# Mutations in a nanobody designed against UPF0250 protein HMPREF1052_1112

The target was the UPF0250 protein HMPREF1052_1112 from Pasteurellaceae.

Target sequence: MATEQDFEKLKEVMEFPAKMTFKVAGINREGLAADLVAVVQQYLKGDYTPRETKSSKGTYNSVSIDIVAENFDQVETLYKELAKVDGVKLVI

Starting nanobody, numbered sequentially along the chain: QVQLVESGGGLVQAGGSLRLSCAASGYTFSIKAMGWYRQAPGKERELVAGIDIHFGTTYYADSVKGRFTISRDNAKNTVYLQMNSLKPEDTAVYYCAAATDWSLKVKYWGQGTQVTVSS

Computed backbone of the complex, before any changes:
Amino acid sequence: MATEQDFEKLKEVMEFPAKMTFKVAGINREGLAADLVAVVQQYLKGDYTPRETKSSKGTYNSVSIDIVAENFDQVETLYKELAKVDGVKLVI
Amino acid sequence: QVQLVESGGGLVQAGGSLRLSCAASGYTFSIKAMGWYRQAPGKERELVAGIDIHFGTTYYADSVKGRFTISRDNAKNTVYLQMNSLKPEDTAVYYCAAATDWSLKVKYWGQGTQVTVSS
Repeated sequence: MATEQDFEKLKEVMEFPAKMTFKVAGINREGLAADLVAVVQQYLKGDYTPRETKSSKGTYNSVSIDIVAENFDQVETLYKELAKVDGVKLVI
Repeated sequence: QVQLVESGGGLVQAGGSLRLSCAASGYTFSIKAMGWYRQAPGKERELVAGIDIHFGTTYYADSVKGRFTISRDNAKNTVYLQMNSLKPEDTAVYYCAAATDWSLKVKYWGQGTQVTVSS
């Protein structure tokens, strides 16, 4: 992608390690939060305590996972891999 | 979809100041970074300043460091560019830009606001 407009210079000045939160919206199913944590653990070893908030009708669940990212590649990878988890609708 | 609306451009004498604003509306929770590009006649569009929404990291082009400051008002989904000690070479159309995923590729542009610095 030789001519795309991007914030590449911003990536170059970002300092790591950095704290961040992934917010994941998905269907309210048993095991959603655990599956999301398992994906995070594949790329960042550690203990994670997801925070869950259900929609008013209980159809959806919002799962927040705090991480300490070591580099930007981890952020990009987790964004992509969390989106693949069954039942996930949106990763913020 | 996200809409970006710039304001604050105009004519100013060298040494003066302007503050540009970029208000974002629509699906704004998806925004990961915002920033300002500029394009002078006959030149390529260049990134002037950027800010990531999550970490608050800022970037400035060398030509504007120490003179321009990017900031964000989270409550208003608005990004500002404070431009001080303006020079004729800062004359350009300034565009607000936003990225909505962590690739940080620009997906949305504002319409642009003209900044003209006279000597």

All structures and binding effects described here came from computation rather than experiment.

## 1. T100S

T100, in the nanobody's CDR3, only grazed target Y79. Replacing it with serine left predicted binding unchanged, and the starting sequence remained the working design. S100 made the same marginal contact, so the threonine methyl group probably contributed little.

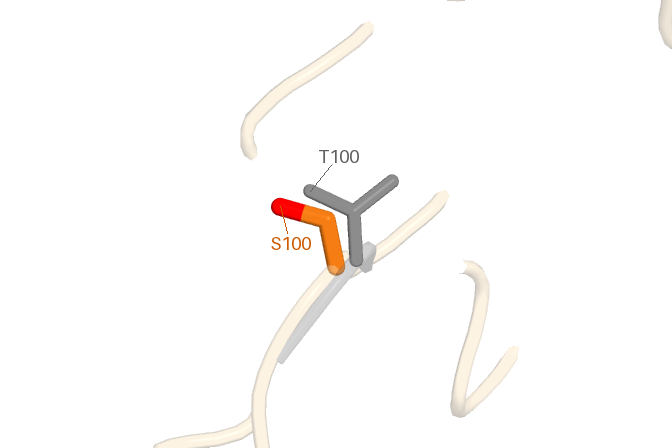
T100S, with the old side chain in gray and the new in orange; target residues, blue in close-ups, are too distant to appear here. In every panel, a dashed line is a polar contact in that particular model; a bond that most other predictions lack is treated as absent in the text.

## 2. D52L/V106I

In CDR2, D52 brushed target L10 and M14. In CDR3, V106 lay against target Q5, D6 and F7 and formed a backbone-to-backbone hydrogen bond with Q5. The double mutation improved predicted binding, and this mutant became the working design.

L52 packed against target L10, while I106 kept the valine's contacts. Nanobody Y37 gained contact with target Q5, although it and A99 lost contact with target F7. Leucine plausibly suited its nonpolar neighbors better than a carboxylate did, but this mutant alone could not separate the two mutations.

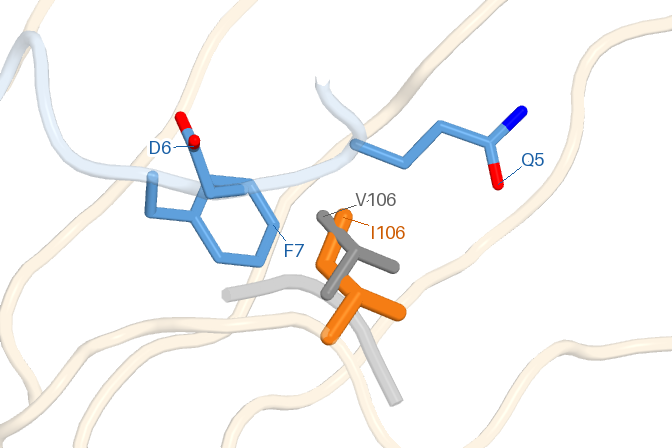
V106I with target Q5, D6 and F7.

## 3. I106V

I106, lying along target Q5, D6 and F7, was returned to valine. Predicted binding was about the same, and the working design kept I106. Valine preserved those contacts and the backbone hydrogen bond, while nanobody H54 gained contacts with target M20 and Y79. The similar results suggested that D52L accounted for most of the preceding gain.

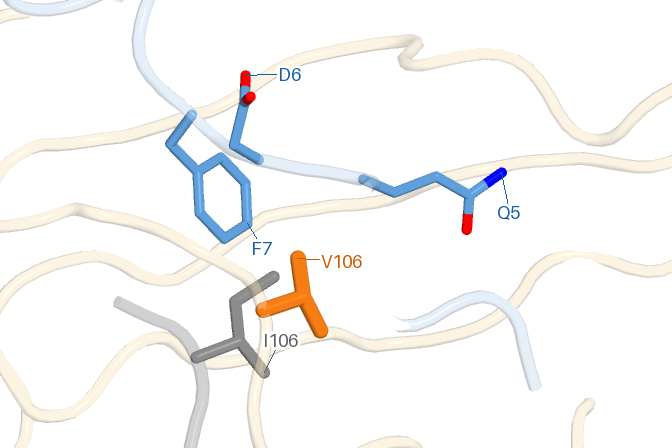
I106V with target Q5, D6 and F7.

## 4. D101G

D101 in CDR3 had no stable target contact in the working design. The glycine mutant was expected to be a stronger binder and was carried forward.

G101 only skimmed target Y79, but its neighbors gained contacts: A99 with target F7, W102 with target F22, and S103 with target K11 through a backbone hydrogen bond. Nanobody F55 and A97 lost contact with target M20 and F7, respectively. Removing the side chain may have given the loop the room or flexibility to fit more closely.

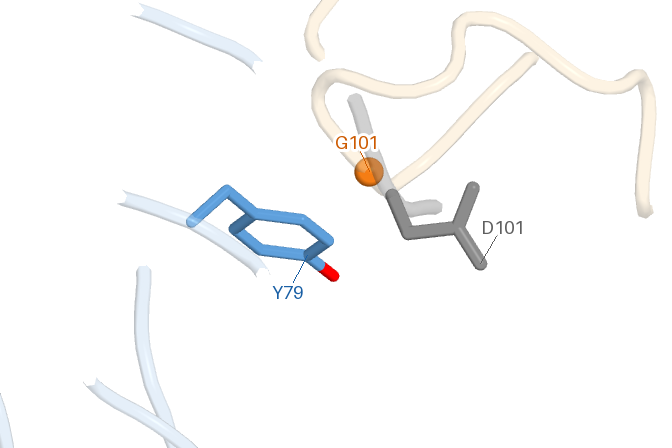
D101G with target Y79.

## 5. K107A

K107, a CDR3 residue without a lasting target contact, was shortened to alanine. Predicted binding was reduced, so lysine stayed. A107 also made no stable contact, but nanobody W102 lost target F22 while A97 regained target F7. The effect was probably indirect, perhaps through loop shape or overall charge.

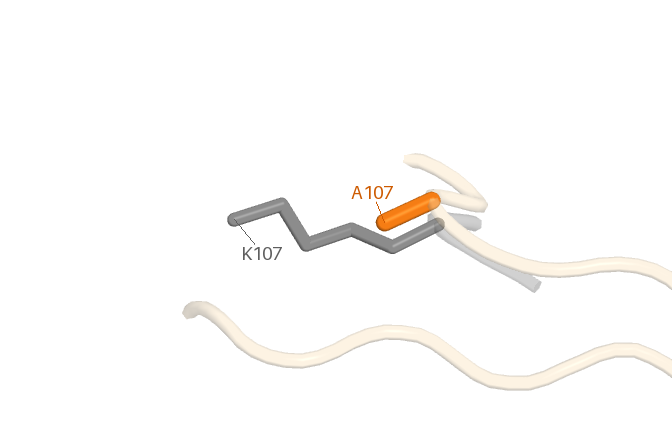
K107A, with no target residue near enough to draw.

## 6. A33N

A33 in CDR1 rested against target F7. Asparagine here greatly reduced predicted binding and was not kept. N33 still touched F7, but nanobody L52 lost its packing against target L10 and S103 lost its hydrogen bond to target K11, although some contacts formed elsewhere. A larger, polar side chain beside the aromatic ring likely disturbed the surrounding fit.

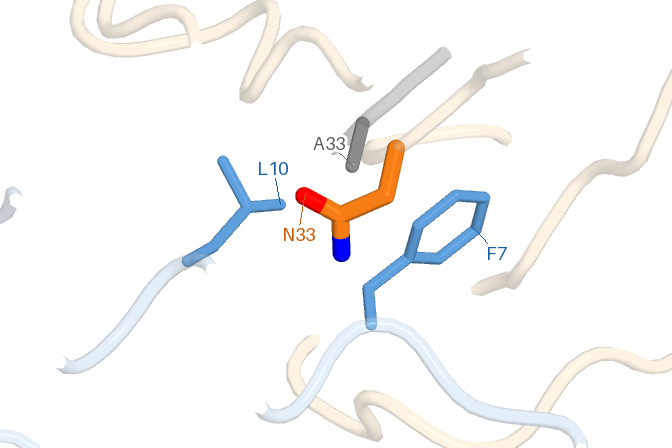
A33N with target F7 and L10.

## 7. H54D

H54 in CDR2 made no persistent target contact in the working design. With aspartate in its place, predicted binding improved, and the mutation was adopted. D54 made no stable contact either, and nothing changed elsewhere, so contacts did not explain the gain. Longer-range attraction to target K19 was one possibility.

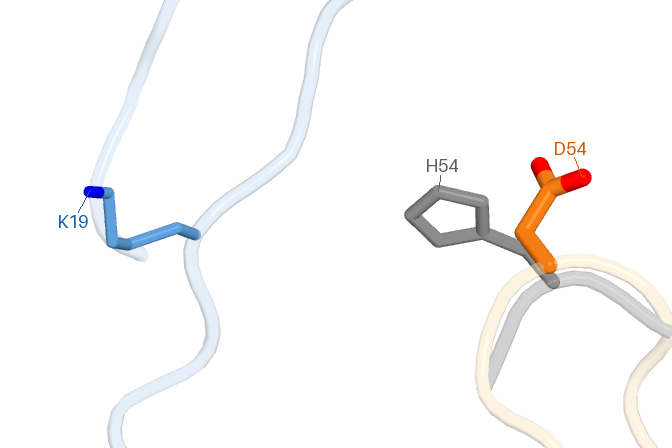
H54D with target K19.

## 8. I51F

I51 in CDR2, in only faint contact with target L10, was changed to phenylalanine. The mutant was expected to be a weaker binder and was set aside. F51 engaged L10 no further, and nanobody Y59 lost contact with target V13. The bulky ring may have shifted CDR2 without adding useful packing.

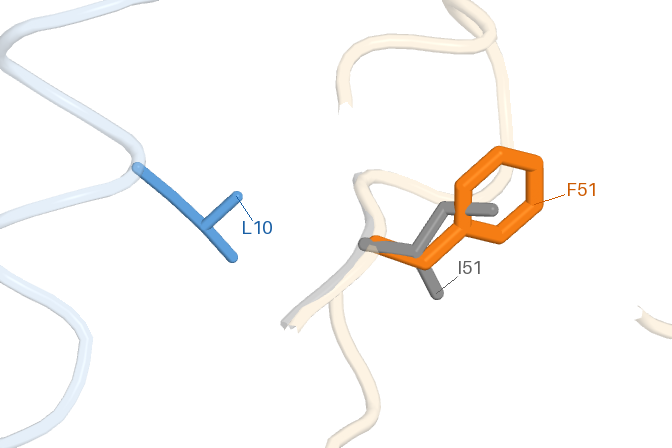
I51F with target L10.

## 9. L104I

L104 in CDR3 sat against target F7, K11 and F72, its backbone hydrogen-bonded to that of F7. Isoleucine reduced predicted binding, and leucine was retained. I104 kept the packing but lost the bond to F7, and the bond from nanobody S103 to target K11 also disappeared. Branching next to the backbone probably hindered the loop's pairing with the target.

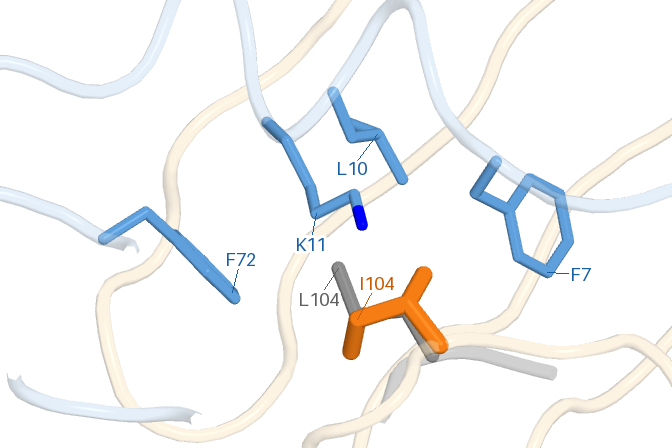
L104I with target F7, L10, K11 and F72.

## 10. L104M

The same leucine, contacting target F7, K11 and F72, was next replaced with methionine. Predicted binding was unchanged, and L104 stayed. M104 preserved both the packing and the backbone bond to F7, although nanobody S103 again lost its bond to target K11. The F7 bond therefore seemed the more important of the two.

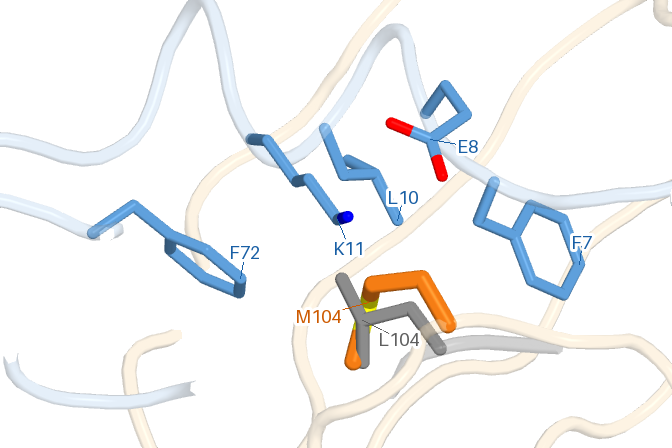
L104M with target F7, E8, L10, K11 and F72.

## 11. T57I

T57 in CDR2 leaned on target V13. The isoleucine mutant was expected to be a much weaker binder and was dropped. I57 reached both V13 and M14 of the target, while nanobody Y59 lost V13. Crowding of Y59 or loss of the hydroxyl may have contributed, but the contacts did not account for so large an effect.

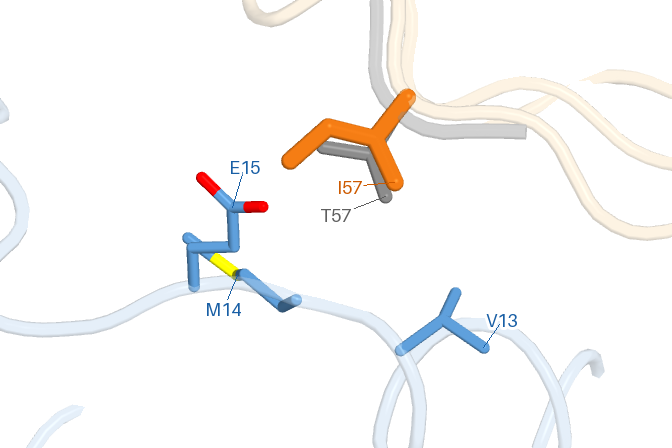
T57I with target V13, M14 and E15.

## 12. G50E

G50 in CDR2 lightly touched target F7 and L10. Glutamate sharply reduced predicted binding, and glycine was kept. The mutant could not be placed reliably on the target, leaving its contacts unknown. There was probably no room for a long, charged side chain beside these nonpolar residues.

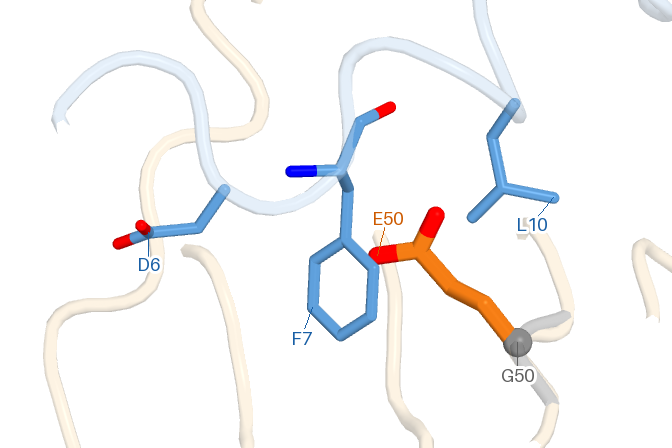
G50E overlaid on the working design's pose, with target D6, F7 and L10.

## 13. I106R

I106, which contacted target D6 and F7, was changed to arginine. Predicted binding fell, and the mutation was discarded. R106 had no stable target contact, nanobody Y37 lost its hydrogen bond to the target D6 backbone, and L47 and W102 lost target K9 and F22, respectively. The site appeared to favor a compact hydrophobic residue over a long, charged one.

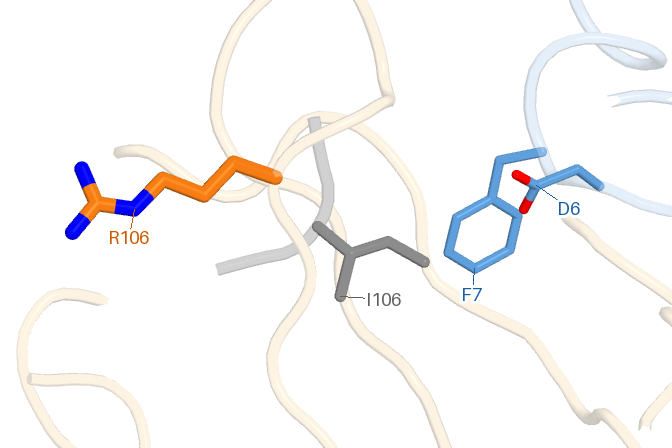
I106R with target D6 and F7.

## 14. F29K

F29 in CDR1 packed against target I92. Substituting lysine made no appreciable difference to predicted binding, and F29 remained. K29 scarcely reached I92, suggesting that the aromatic contact was dispensable.

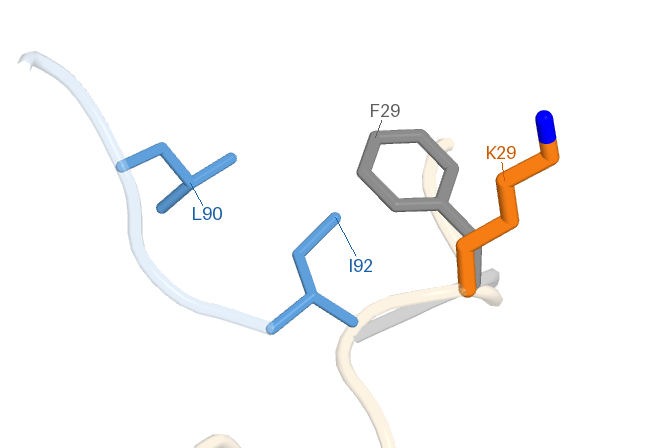
F29K with target L90 and I92.

## 15. F29S

F29, the partner of target I92, was then changed to serine. Predicted binding was again unchanged, as was the working design. S29 only brushed I92. Tolerance of aromatic, charged and small polar residues implied that this position added little.

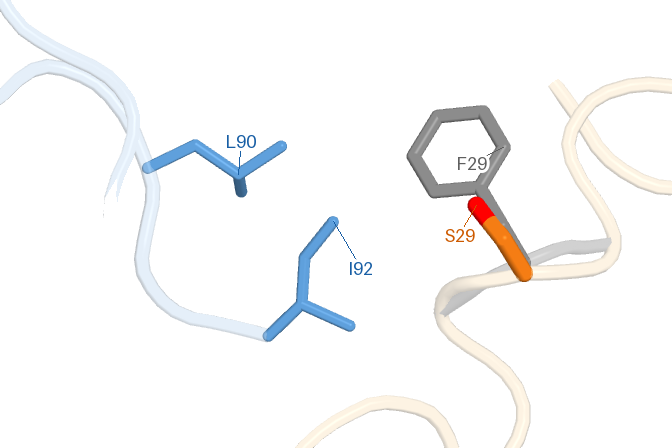
F29S with target L90 and I92.

## 16. S103T

S103 in CDR3 formed a backbone hydrogen bond to target K11. Threonine improved predicted binding and entered the working design. T103 kept the bond and also packed against target Y79. The extra methyl group likely added nonpolar contact with that helix without disturbing the loop.

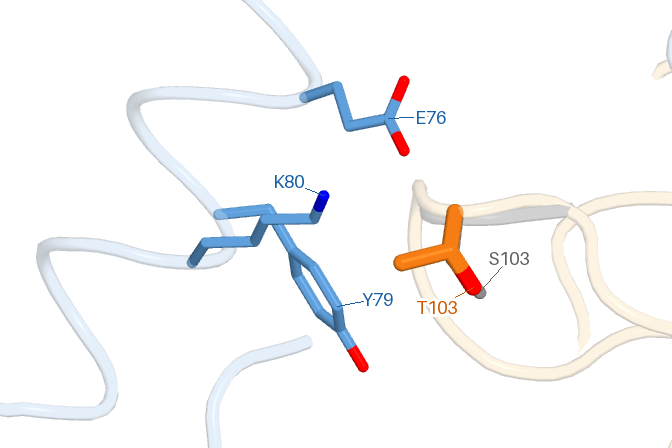
S103T with target E76, Y79 and K80.

## 17. L52M

L52 in CDR2 now contacted both L10 and M14 of the target. The methionine mutant was expected to bind more weakly and was not adopted. M52 held L10 but lost M14, while nanobody Y37 and T103 gained target Q5 and E76, respectively. Branched leucine probably filled this patch better than the more flexible methionine.

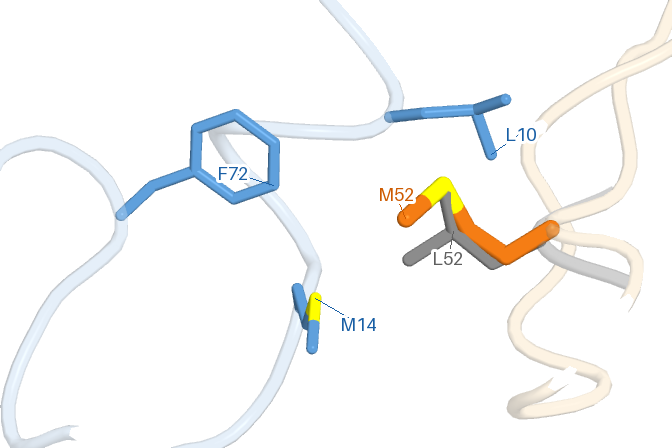
L52M with target L10, M14 and F72.

## 18. G101L

G101 in CDR3 made only glancing contact with target Y79. Predicted binding was greatly reduced with leucine, so glycine stayed. L101 packed against target Y79 and I92, but nanobody F29 and K32 lost I92. Nanobody W102 gained hydrogen bonds to target T21 and Y79 yet lost contact with F72. The added bulk may have pushed the tryptophan out of its preferred position.

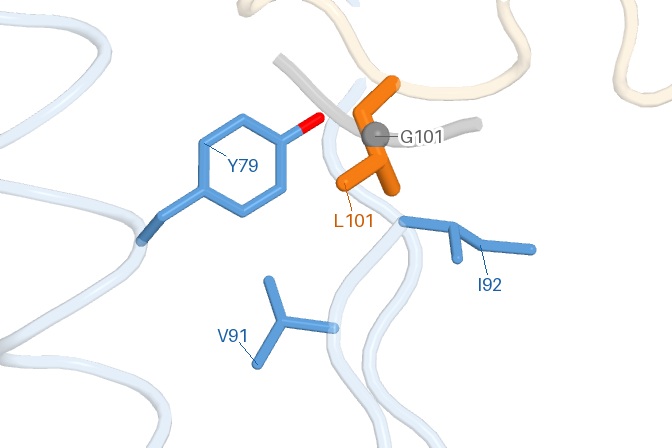
G101L with target Y79, V91 and I92.

## 19. G35S

G35 in CDR1, just within reach of target F7, was replaced with serine. This reduced predicted binding and was not carried forward. S35 grazed target L10 instead. Nanobody A33 and L47 lost target F7, and Y37 lost its hydrogen bond to target D6. Even a small side chain apparently crowded the space around F7.

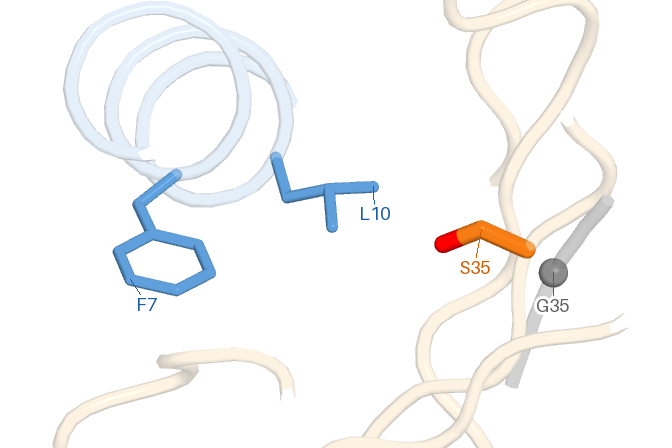
G35S with target F7 and L10.

## The final design and what the predictions favored

The best design was D52L/H54D/D101G/S103T/V106I. It was expected to be a much stronger binder than the starting nanobody, and its interface was modelled with confidence.

Final sequence: QVQLVESGGGLVQAGGSLRLSCAASGYTFSIKAMGWYRQAPGKERELVAGILIDFGTTYYADSVKGRFTISRDNAKNTVYLQMNSLKPEDTAVYYCAAATGWTLKIKYWGQGTQVTVSS

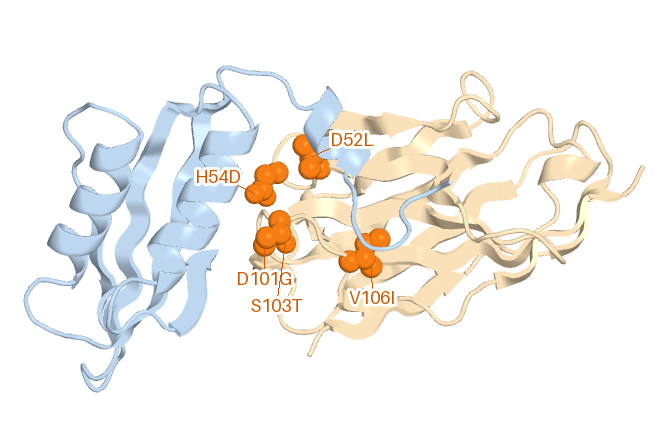
The final complex, with the target in pale blue, the nanobody in pale orange and side chains that differ from the start as orange spheres.

The predictions favored enclosing target F7 with nanobody A33, Y37, L47, A99, L104 and I106, supported by hydrogen bonds to the backbone of target Q5, D6 and F7. Leucine or methionine suited position 104, whereas isoleucine did not. Position 106 accepted valine or isoleucine but not arginine.

Nanobody W102, never itself mutated, lay among target M20, F22, F72, V75 and Y79, and the preferred residues on either side were glycine at 101 and threonine at 103. In CDR2, the predictions favored leucine at 52 against target L10 and M14, threonine at 57 beside target V13, and aspartate over histidine at 54. Position 29 in CDR1 was tolerant.

The clearest thing to avoid was added bulk at nanobody positions 33, 35, 50, 51, 57 and 101, which reduced predicted binding even where it created new contacts. Replacing K107 with alanine was also unfavorable, despite its lack of a stable target contact.